# Minibinder mutations against a bacterial Aha1-like protein

A phenylalanine stands out at this binding site, in a hydrophobic patch with two methionines and a second phenylalanine, beside a helix rich in polar and charged side chains. The target is a bacterial Activator of Hsp90 ATPase homologue 1/2-like C-terminal domain-containing protein, and the binder is a helical, 77-residue miniprotein. All structures and binding outcomes here are computed predictions, not measurements.

Target sequence: MTDATLTKTIFINAAPERVWTYLVEPEKLARWFHESDKLLDAGQDYALLRENKGKPDPKMCWGRVLVSEPPHRLVYTFTHAFLGGHETEVAWQLEEAFGGTKLTLVHSGFEAFTGDVFDMLTSHDKGWDQHFTRLRVVAS

Starting binder: MTEKEKLKKYQKKYTYEGLKGTLEMLFFLKELFEDDLANPEEDSEEDLRFVESIYKDKKERIAELEEIKKIFDRARQ

The predicted pose of the binder on its target:
């Protein structure tokens, strides 16, 4: 009945085309999420980088971009070292709404985590909320 | 409760590999939040209080799971 999927919807006071750039461009991702190692585009393997303050491994997470249909839909796989090779999926949908953007996130696949799925869910739930607070500010 | 009784109770919810995986995730997040708290320059006061709250929660969960994992460790020797 209940799957391990996070769904979040927010509204941003900017056009979808502008919001899109904050989902795919490395320097703009760095302002609210994590800097990517490249522009996110379909077929690319990508990494999101942690700020390296003497840490040996700069990768926060990584995956492969499955769908890129600007400015409306971006889908990529998303994994961390602690997922043991299992991938989650992050799907973004952008819709024009009342002069701004309705942004929907669906992050799925956490049920494959071998640890406590609830800890995984709540950690990502809280993390996305924090990131979205910044996204609304920087993209608007 | 005896050690054997505790192990049997915890085995209903946890596996050894699952405990290891959850702890790996929690340690990663703990370090990430420690970096954020040590370098607050551009974060708002509200963001920092939020990060502090999460950091405290993760430390408490780590301590809890480490005690549980010790029971599994001893049973595997």
């Amino acid at each position: 009945m209940t799957d391990a999927t996070l769904t979040k919807t927010i509204f941003i006071n900017a056009a979808p085309e502008r919001v899109w750039t904050y989902l795919v461009e490395p320097e703009k991702l760095a302002r609210w999420f994590h800097e990517s190692d490249k522009l996110l585009d379909a077929g690319q393997d990508y990494a999101l980088l942690r700020e390296n303050k003497g840490k040996p491994d700069p990768k926060m997470c990584w995956g492969r971009v499955l769908v890129s249909e600007p400015p409306h839909r971006l889908v990529y796989t998303f994994t961390h070292a602690f997922l043991g090779g299992h991938e989650t999926e992050v799907a973004w949908q952008l819709e024009e709404a009342f002069g701004g953007t309705k942004l929907t996130l669906v992050h799925s696949g956490f049920e494959a985590f071998t640890g406590d799925v609830f800890d995984m869910l709540t950690s990502h739930d809280k993390g996305w909320d924090q990131h979205f607070t910044r996204l609304r500010v920087v993209a608007s | 409760m005896t050690e054997k009784e505790k192990l049997k109770k915890y085995q209903k919810k946890y596996t050894y590999e699952g405990l290891k995986g959850t702890l790996e995730m929690l340690f990663f997040l703990k370090e990430l939040f420690e970096d954020d708290l040590a370098n607050p320059e551009e974060d708002s006061e509200e963001d920092l209080r939020f990060v502090e709250s999460i950091y405290k929660d993760k430390k408490e969960r780590i301590a809890e799971l480490e005690e549980i994992k010790k029971i599994f460790d001893r049973a595997r020797q």

Each step mutates the reference, meaning the best binder so far, and is compared with it.

## Step 1: lysine 13 to histidine, methionine 25 to valine, aspartate 35 to histidine, lysine 58 to glutamine

This variant is predicted to bind more weakly and is dropped. In the reference, Met25 on binder helix 2 nestles among target Phe82, Phe113, Asp119 and Met120. Valine may be too short to reach them, but the variant cannot be placed reliably, and any of the four mutations could contribute.

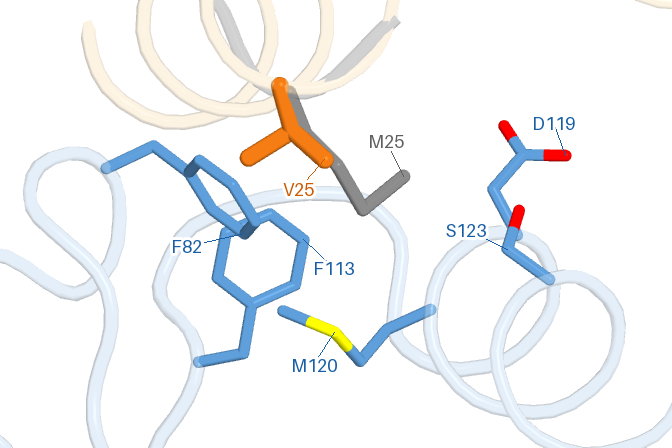
Methionine 25 to valine, overlaid on the reference pose, with the old side chain gray, the new one orange, and target Phe82, Phe113, Asp119 and Met120 blue. These views use one predicted model apiece and draw its polar contacts as dashes; the text goes by what most predictions agree on, which may be fewer bonds.

## Step 2: phenylalanine 50 to lysine

Lysine leaves predicted binding about the same, so the reference stands. Phe50 on binder helix 3 rests against target Gln130, which lysine only grazes. Binder Glu31 also loses its salt bridge to target Lys55, suggesting that neither contact is essential.

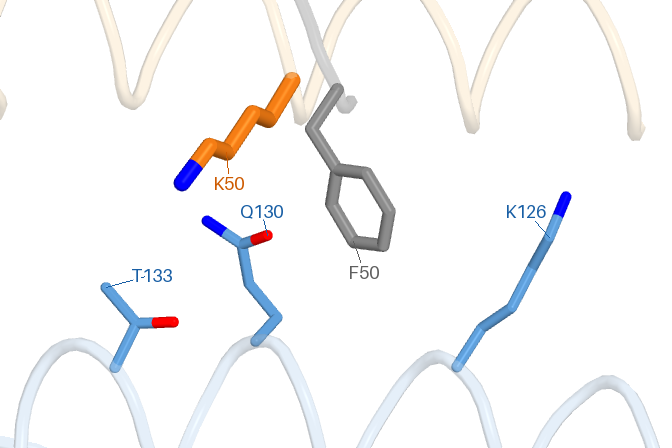
Phenylalanine 50 to lysine, with target Lys126, Gln130 and Thr133.

## Step 3: arginine 61 to phenylalanine

With phenylalanine here, the design is predicted to bind more weakly, and arginine stays. From binder helix 3, Arg61 forms salt bridges with target Asp116 and Asp119. The variant's pose is uncertain, but an uncharged ring cannot pair with these acids, a likely reason for the loss.

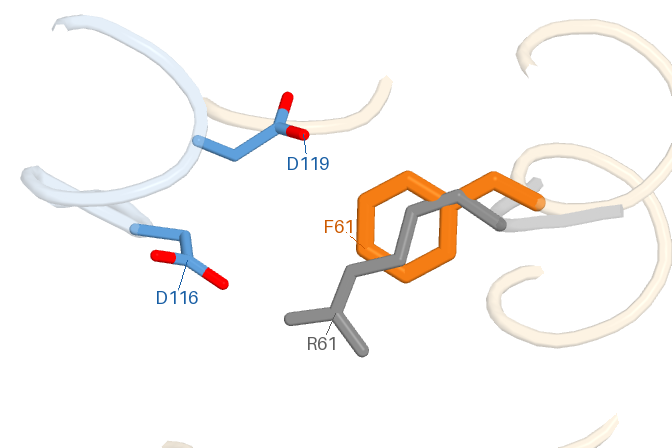
Arginine 61 to phenylalanine, with target Asp116 and Asp119.

## Step 4: leucine 32 to isoleucine

The isoleucine variant is predicted to bind about as tightly and is not kept. From binder helix 2, it retains leucine's contact with target Met60 and adds one with target Arg50. Either isomer seems to supply enough hydrophobic surface.

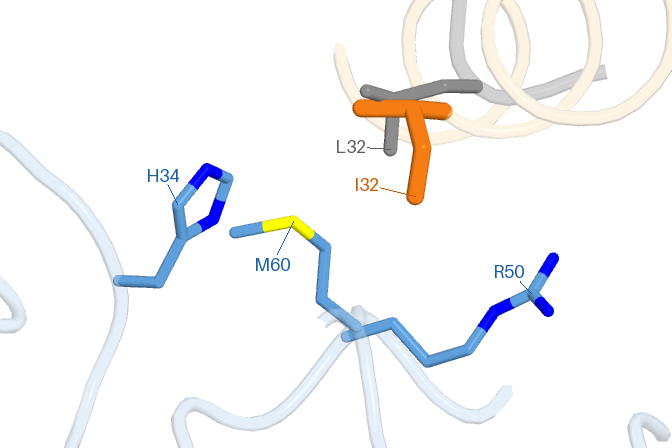
Leucine 32 to isoleucine, with target His34, Arg50 and Met60.

## Step 5: threonine 22 to asparagine, phenylalanine 28 to isoleucine, leucine 32 to glutamine, leucine 65 to tyrosine

Weaker binding is predicted for this set, which is discarded. On the reference's helix 2, Thr22 hydrogen-bonds to the backbone of target Asp116, while Phe28 covers target Arg50, Met60 and Phe82. Disturbing either could be costly, though no dependable pose shows what happens.

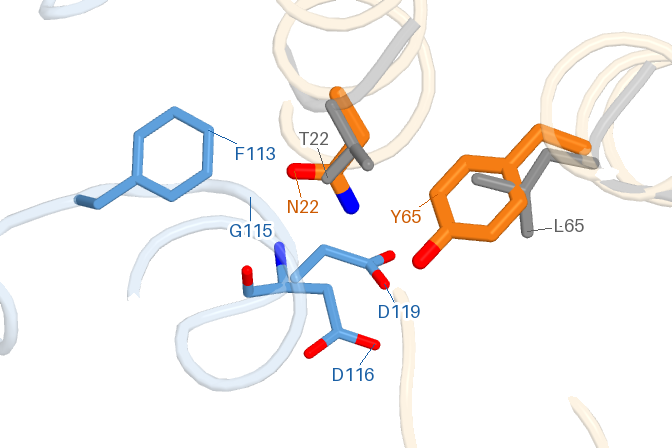
Threonine 22 to asparagine and leucine 65 to tyrosine, overlaid on the reference pose, with target Phe113, Asp116 and Asp119.

## Step 6: lysine 13 to asparagine, leucine 32 to glutamine, aspartate 35 to glutamine, phenylalanine 50 to threonine

The combination is predicted to bind more weakly, leaving the reference unchanged. Polar side chains replace binder Leu32 and Phe50, which lie against target Met60 and Gln130 respectively. Lost hydrophobic packing is plausible, but the variant's placement is unresolved.

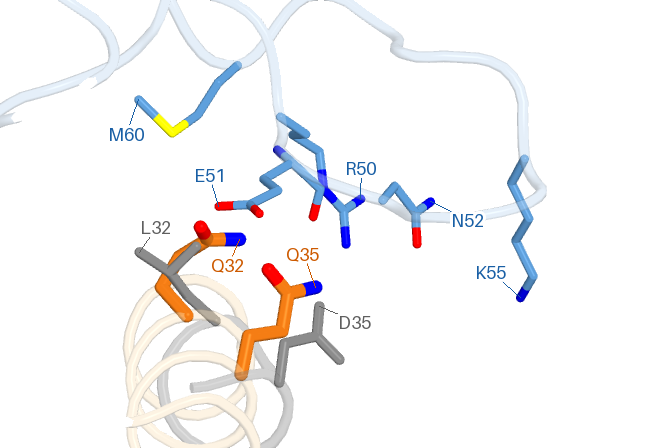
Aspartate 35 to glutamine and leucine 32 to glutamine, with target Arg50, Lys55 and Met60.

## Step 7: aspartate 47 to glutamate

Glutamate makes little difference to predicted binding and is not adopted. Asp47 on binder helix 3 only skims target Thr133 and Arg134. The longer acid keeps the charge and still just brushes Arg134.

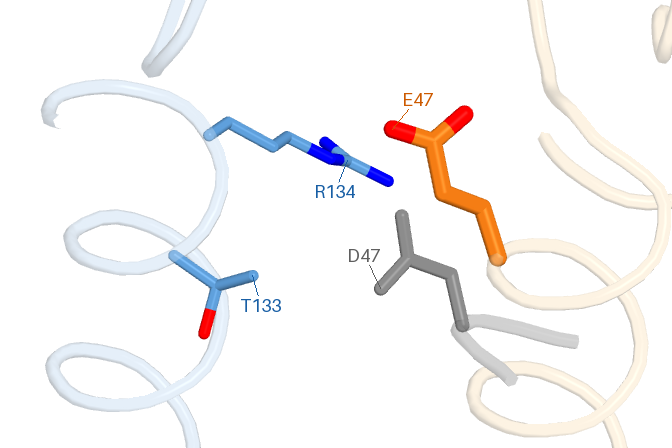
Aspartate 47 to glutamate, with target Thr133 and Arg134.

## Step 8: lysine 58 to alanine

Predicted binding holds about level with alanine, and the reference remains. Trimming this side chain on binder helix 3 removes a hydrogen bond to target Ser123 and leaves no lasting contact, so lysine apparently contributes little overall.

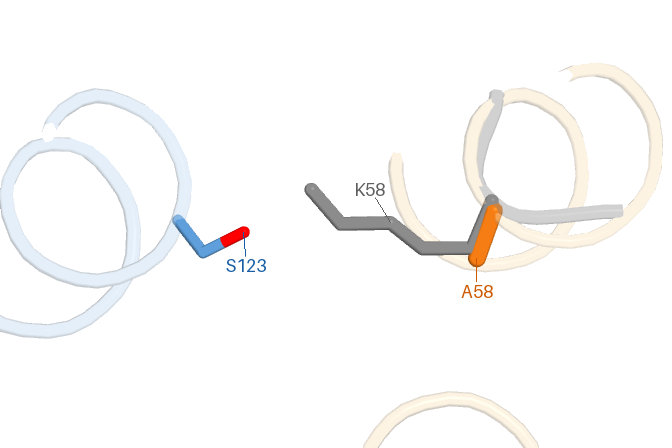
Lysine 58 to alanine, with target Ser123.

## Step 9: glycine 18 to histidine, methionine 25 to tryptophan, phenylalanine 28 to leucine, aspartate 35 to valine

This helix 2 variant is predicted to bind more weakly and is set aside. Binder Met25 and Phe28 both meet target Phe82 in the reference. Tryptophan might crowd that patch while leucine underfills it, but without a trustworthy pose this is conjecture.

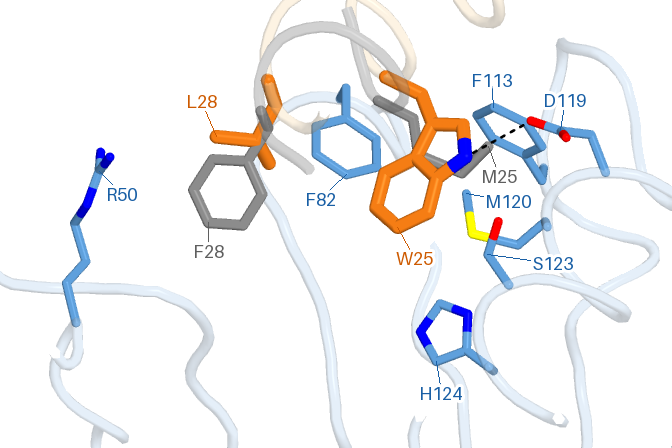
Methionine 25 to tryptophan and phenylalanine 28 to leucine, with target Arg50, Phe82, Phe113 and Met120.

## Step 10: glutamate 17 to leucine, aspartate 57 to tryptophan, lysine 58 to tyrosine, arginine 61 to asparagine

Together these mutations weaken predicted binding, and none is retained. They remove the charges that pair binder Asp57 with target Lys126, and binder Arg61 with target Asp116 and Asp119. The loss is consistent with step 3, although no clear pose emerges and no single mutation can be blamed.

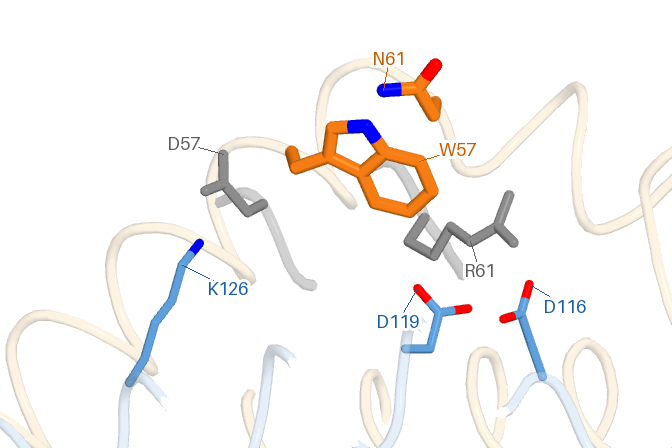
Aspartate 57 to tryptophan and arginine 61 to asparagine, overlaid on the reference pose, with target Asp116, Asp119 and Lys126.

## Step 11: leucine 29 to phenylalanine

With phenylalanine here, the design is predicted to bind far more tightly and becomes the reference. Leu29 on binder helix 2 hardly reaches target Ser123, whereas the ring lies against both Ser123 and His124, probably filling a gap.

Elsewhere, binder Phe33 meets target Gly127, binder Asp47 meets target Thr133, and binder Asp36 forms a salt bridge with target Arg134, while binder Phe50 leaves target Gln130. One larger side chain appears to reseat the binder along the target helix.

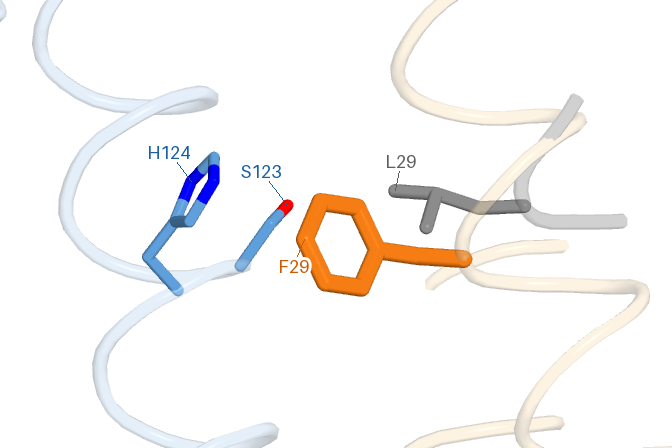
Leucine 29 to phenylalanine, with target Ser123 and His124.

## Step 12: aspartate 47 to glutamate

On the new reference, glutamate is predicted to bind about as tightly as aspartate, which stays. Both acids lean on target Thr133, so the extra length seems to offer nothing.

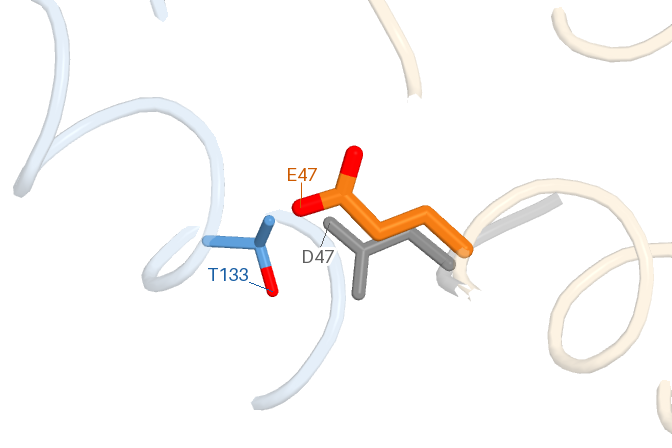
Aspartate 47 to glutamate, with target Thr133.

## Step 13: methionine 25 to tyrosine

The tyrosine variant is predicted to bind far more weakly, and methionine is kept. Tyrosine touches the same target residues and adds hydrogen bonds to Ser123 and the Asp119 backbone. However, binder Thr22, Phe28 and Phe29 lose their packing against target Asp119, His80 and Ser123 respectively. The rigid ring may prop the helix out of position where flexible methionine adapts, costing more than the hydrogen bonds repay.

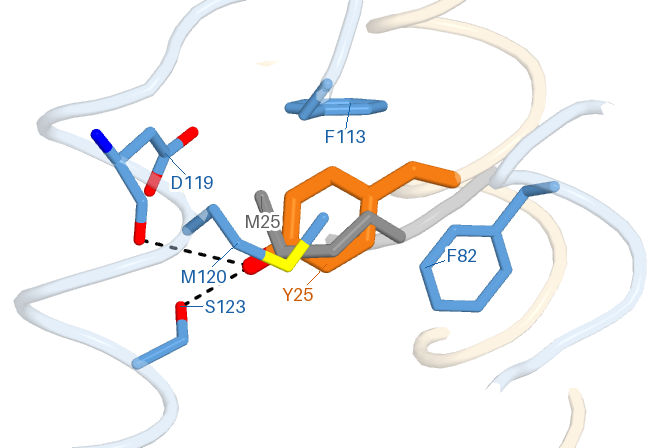
Methionine 25 to tyrosine, with target Phe82, Phe113, Asp119, Met120 and Ser123.

## Step 14: leucine 32 to valine, phenylalanine 33 to asparagine, valine 51 to leucine, arginine 61 to methionine

Predicted binding is weaker with this set, so the reference holds. Binder Met61 still touches target Asp119 but cannot form arginine's salt bridges, and binder Asn33 gives up the contact with target Gly127. Both losses may matter, whereas contacts at binder positions 32 and 51 change little.

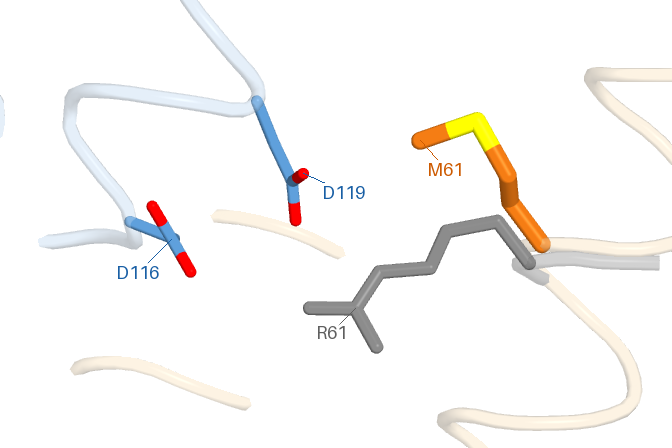
Arginine 61 to methionine, with target Asp116 and Asp119.

## Step 15: lysine 58 to glutamate

This charge reversal gives a design predicted to bind more tightly, and it is carried forward. Glutamate keeps the hydrogen bond to target Ser123. Binder Met25 trades target Phe113 for Ser123, and binder Asn39 gains a backbone hydrogen bond to target Arg134. Since alanine is neutral in step 8, albeit on an earlier reference, the benefit probably comes from placing an acid near target Lys126 rather than simply removing lysine.

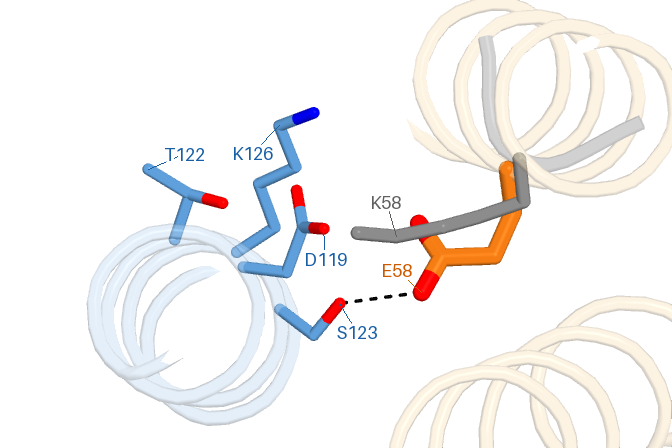
Lysine 58 to glutamate, with target Asp119, Thr122, Ser123 and Lys126.

## Step 16: threonine 22 to arginine, phenylalanine 28 to tryptophan, glutamate 41 to tyrosine, valine 51 to serine

The resulting design is predicted to bind far more weakly and is dropped. Binder Arg22 replaces threonine's hydrogen bond with salt bridges to target Asp116 and Asp119, while binder Arg61 loses its bridge to Asp116. The two arginines may compete, though the cause is not isolated. Binder Trp28 keeps phenylalanine's partners, and new hydrogen bonds from binder Tyr41 and Ser51 to target Glu51 and Gln130 do not rescue the set.

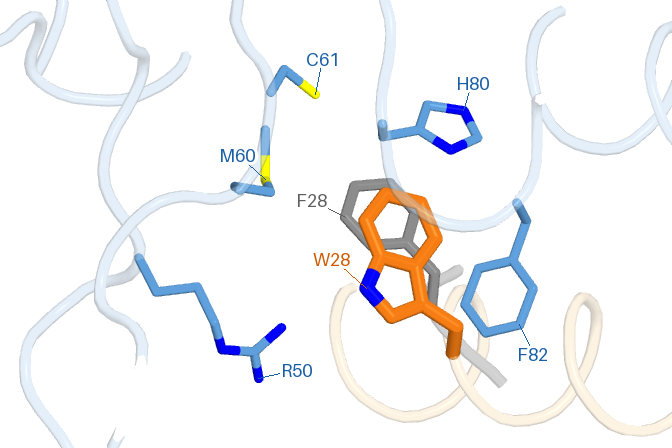
Phenylalanine 28 to tryptophan, with target Met60, His80 and Phe82.

## Step 17: glycine 21 to alanine, phenylalanine 50 to methionine, isoleucine 54 to asparagine, aspartate 57 to glutamate

This variant is predicted to bind more tightly and becomes the reference. On binder helix 2, Ala21 sets a methyl group against target Phe113, and alanine generally favors a helix more than glycine does. On binder helix 3, Asn54 adds a hydrogen bond to target Gln130, while Met50 and Glu57 preserve their predecessors' contacts. Binder Phe33 and Asp36 also engage Gln130, although binder Leu32 leaves target Met60. The gain belongs to the set as a whole.

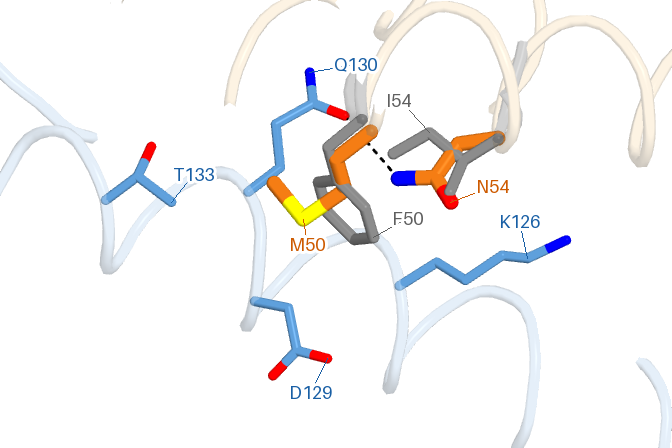
Phenylalanine 50 to methionine and isoleucine 54 to asparagine, with target Lys126, Asp129, Gln130 and Thr133.

## The final design

The best design carries the mutations of steps 11, 15 and 17 and is predicted to bind far more tightly than the start.

Final binder: MTEKEKLKKYQKKYTYEGLKATLEMLFFFKELFEDDLANPEEDSEEDLRMVESNYKEEKERIAELEEIKKIFDRARQ

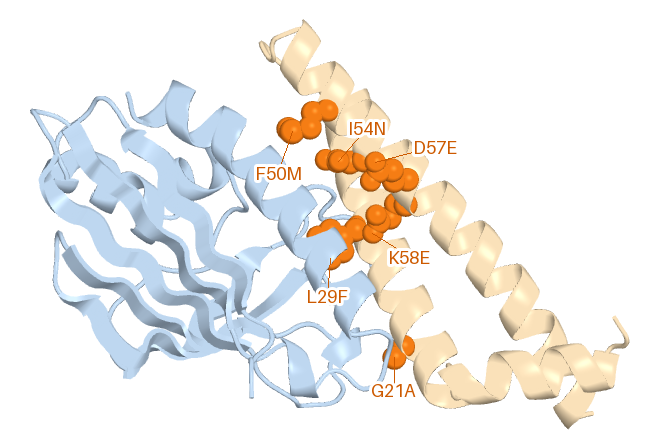
The final complex, with the target pale blue, the binder pale orange and side chains that differ from the start as orange spheres.

## What this target wants from a binder

The predictions favor a hydrophobic face on binder helix 2: flexible Met25 against target Phe82, Phe113 and Met120, Phe28 over target Met60 and Phe82, and especially Phe29 against target Ser123 and His124.

Around it, they favor complementary charges. Binder Arg61 pairs with target Asp116 and Asp119, binder Glu57 and Glu58 with target Lys126, and binder Asp36 and Asp43 with target Arg134. Binder position 47 accepts either acid, and position 50 appears tolerant.

They disfavor tyrosine at binder position 25 and losing the positive charge at 61. On the weaker evidence of combined mutations, they also argue against valine or tryptophan at 25, arginine at 22, and polar side chains at 32 or 33.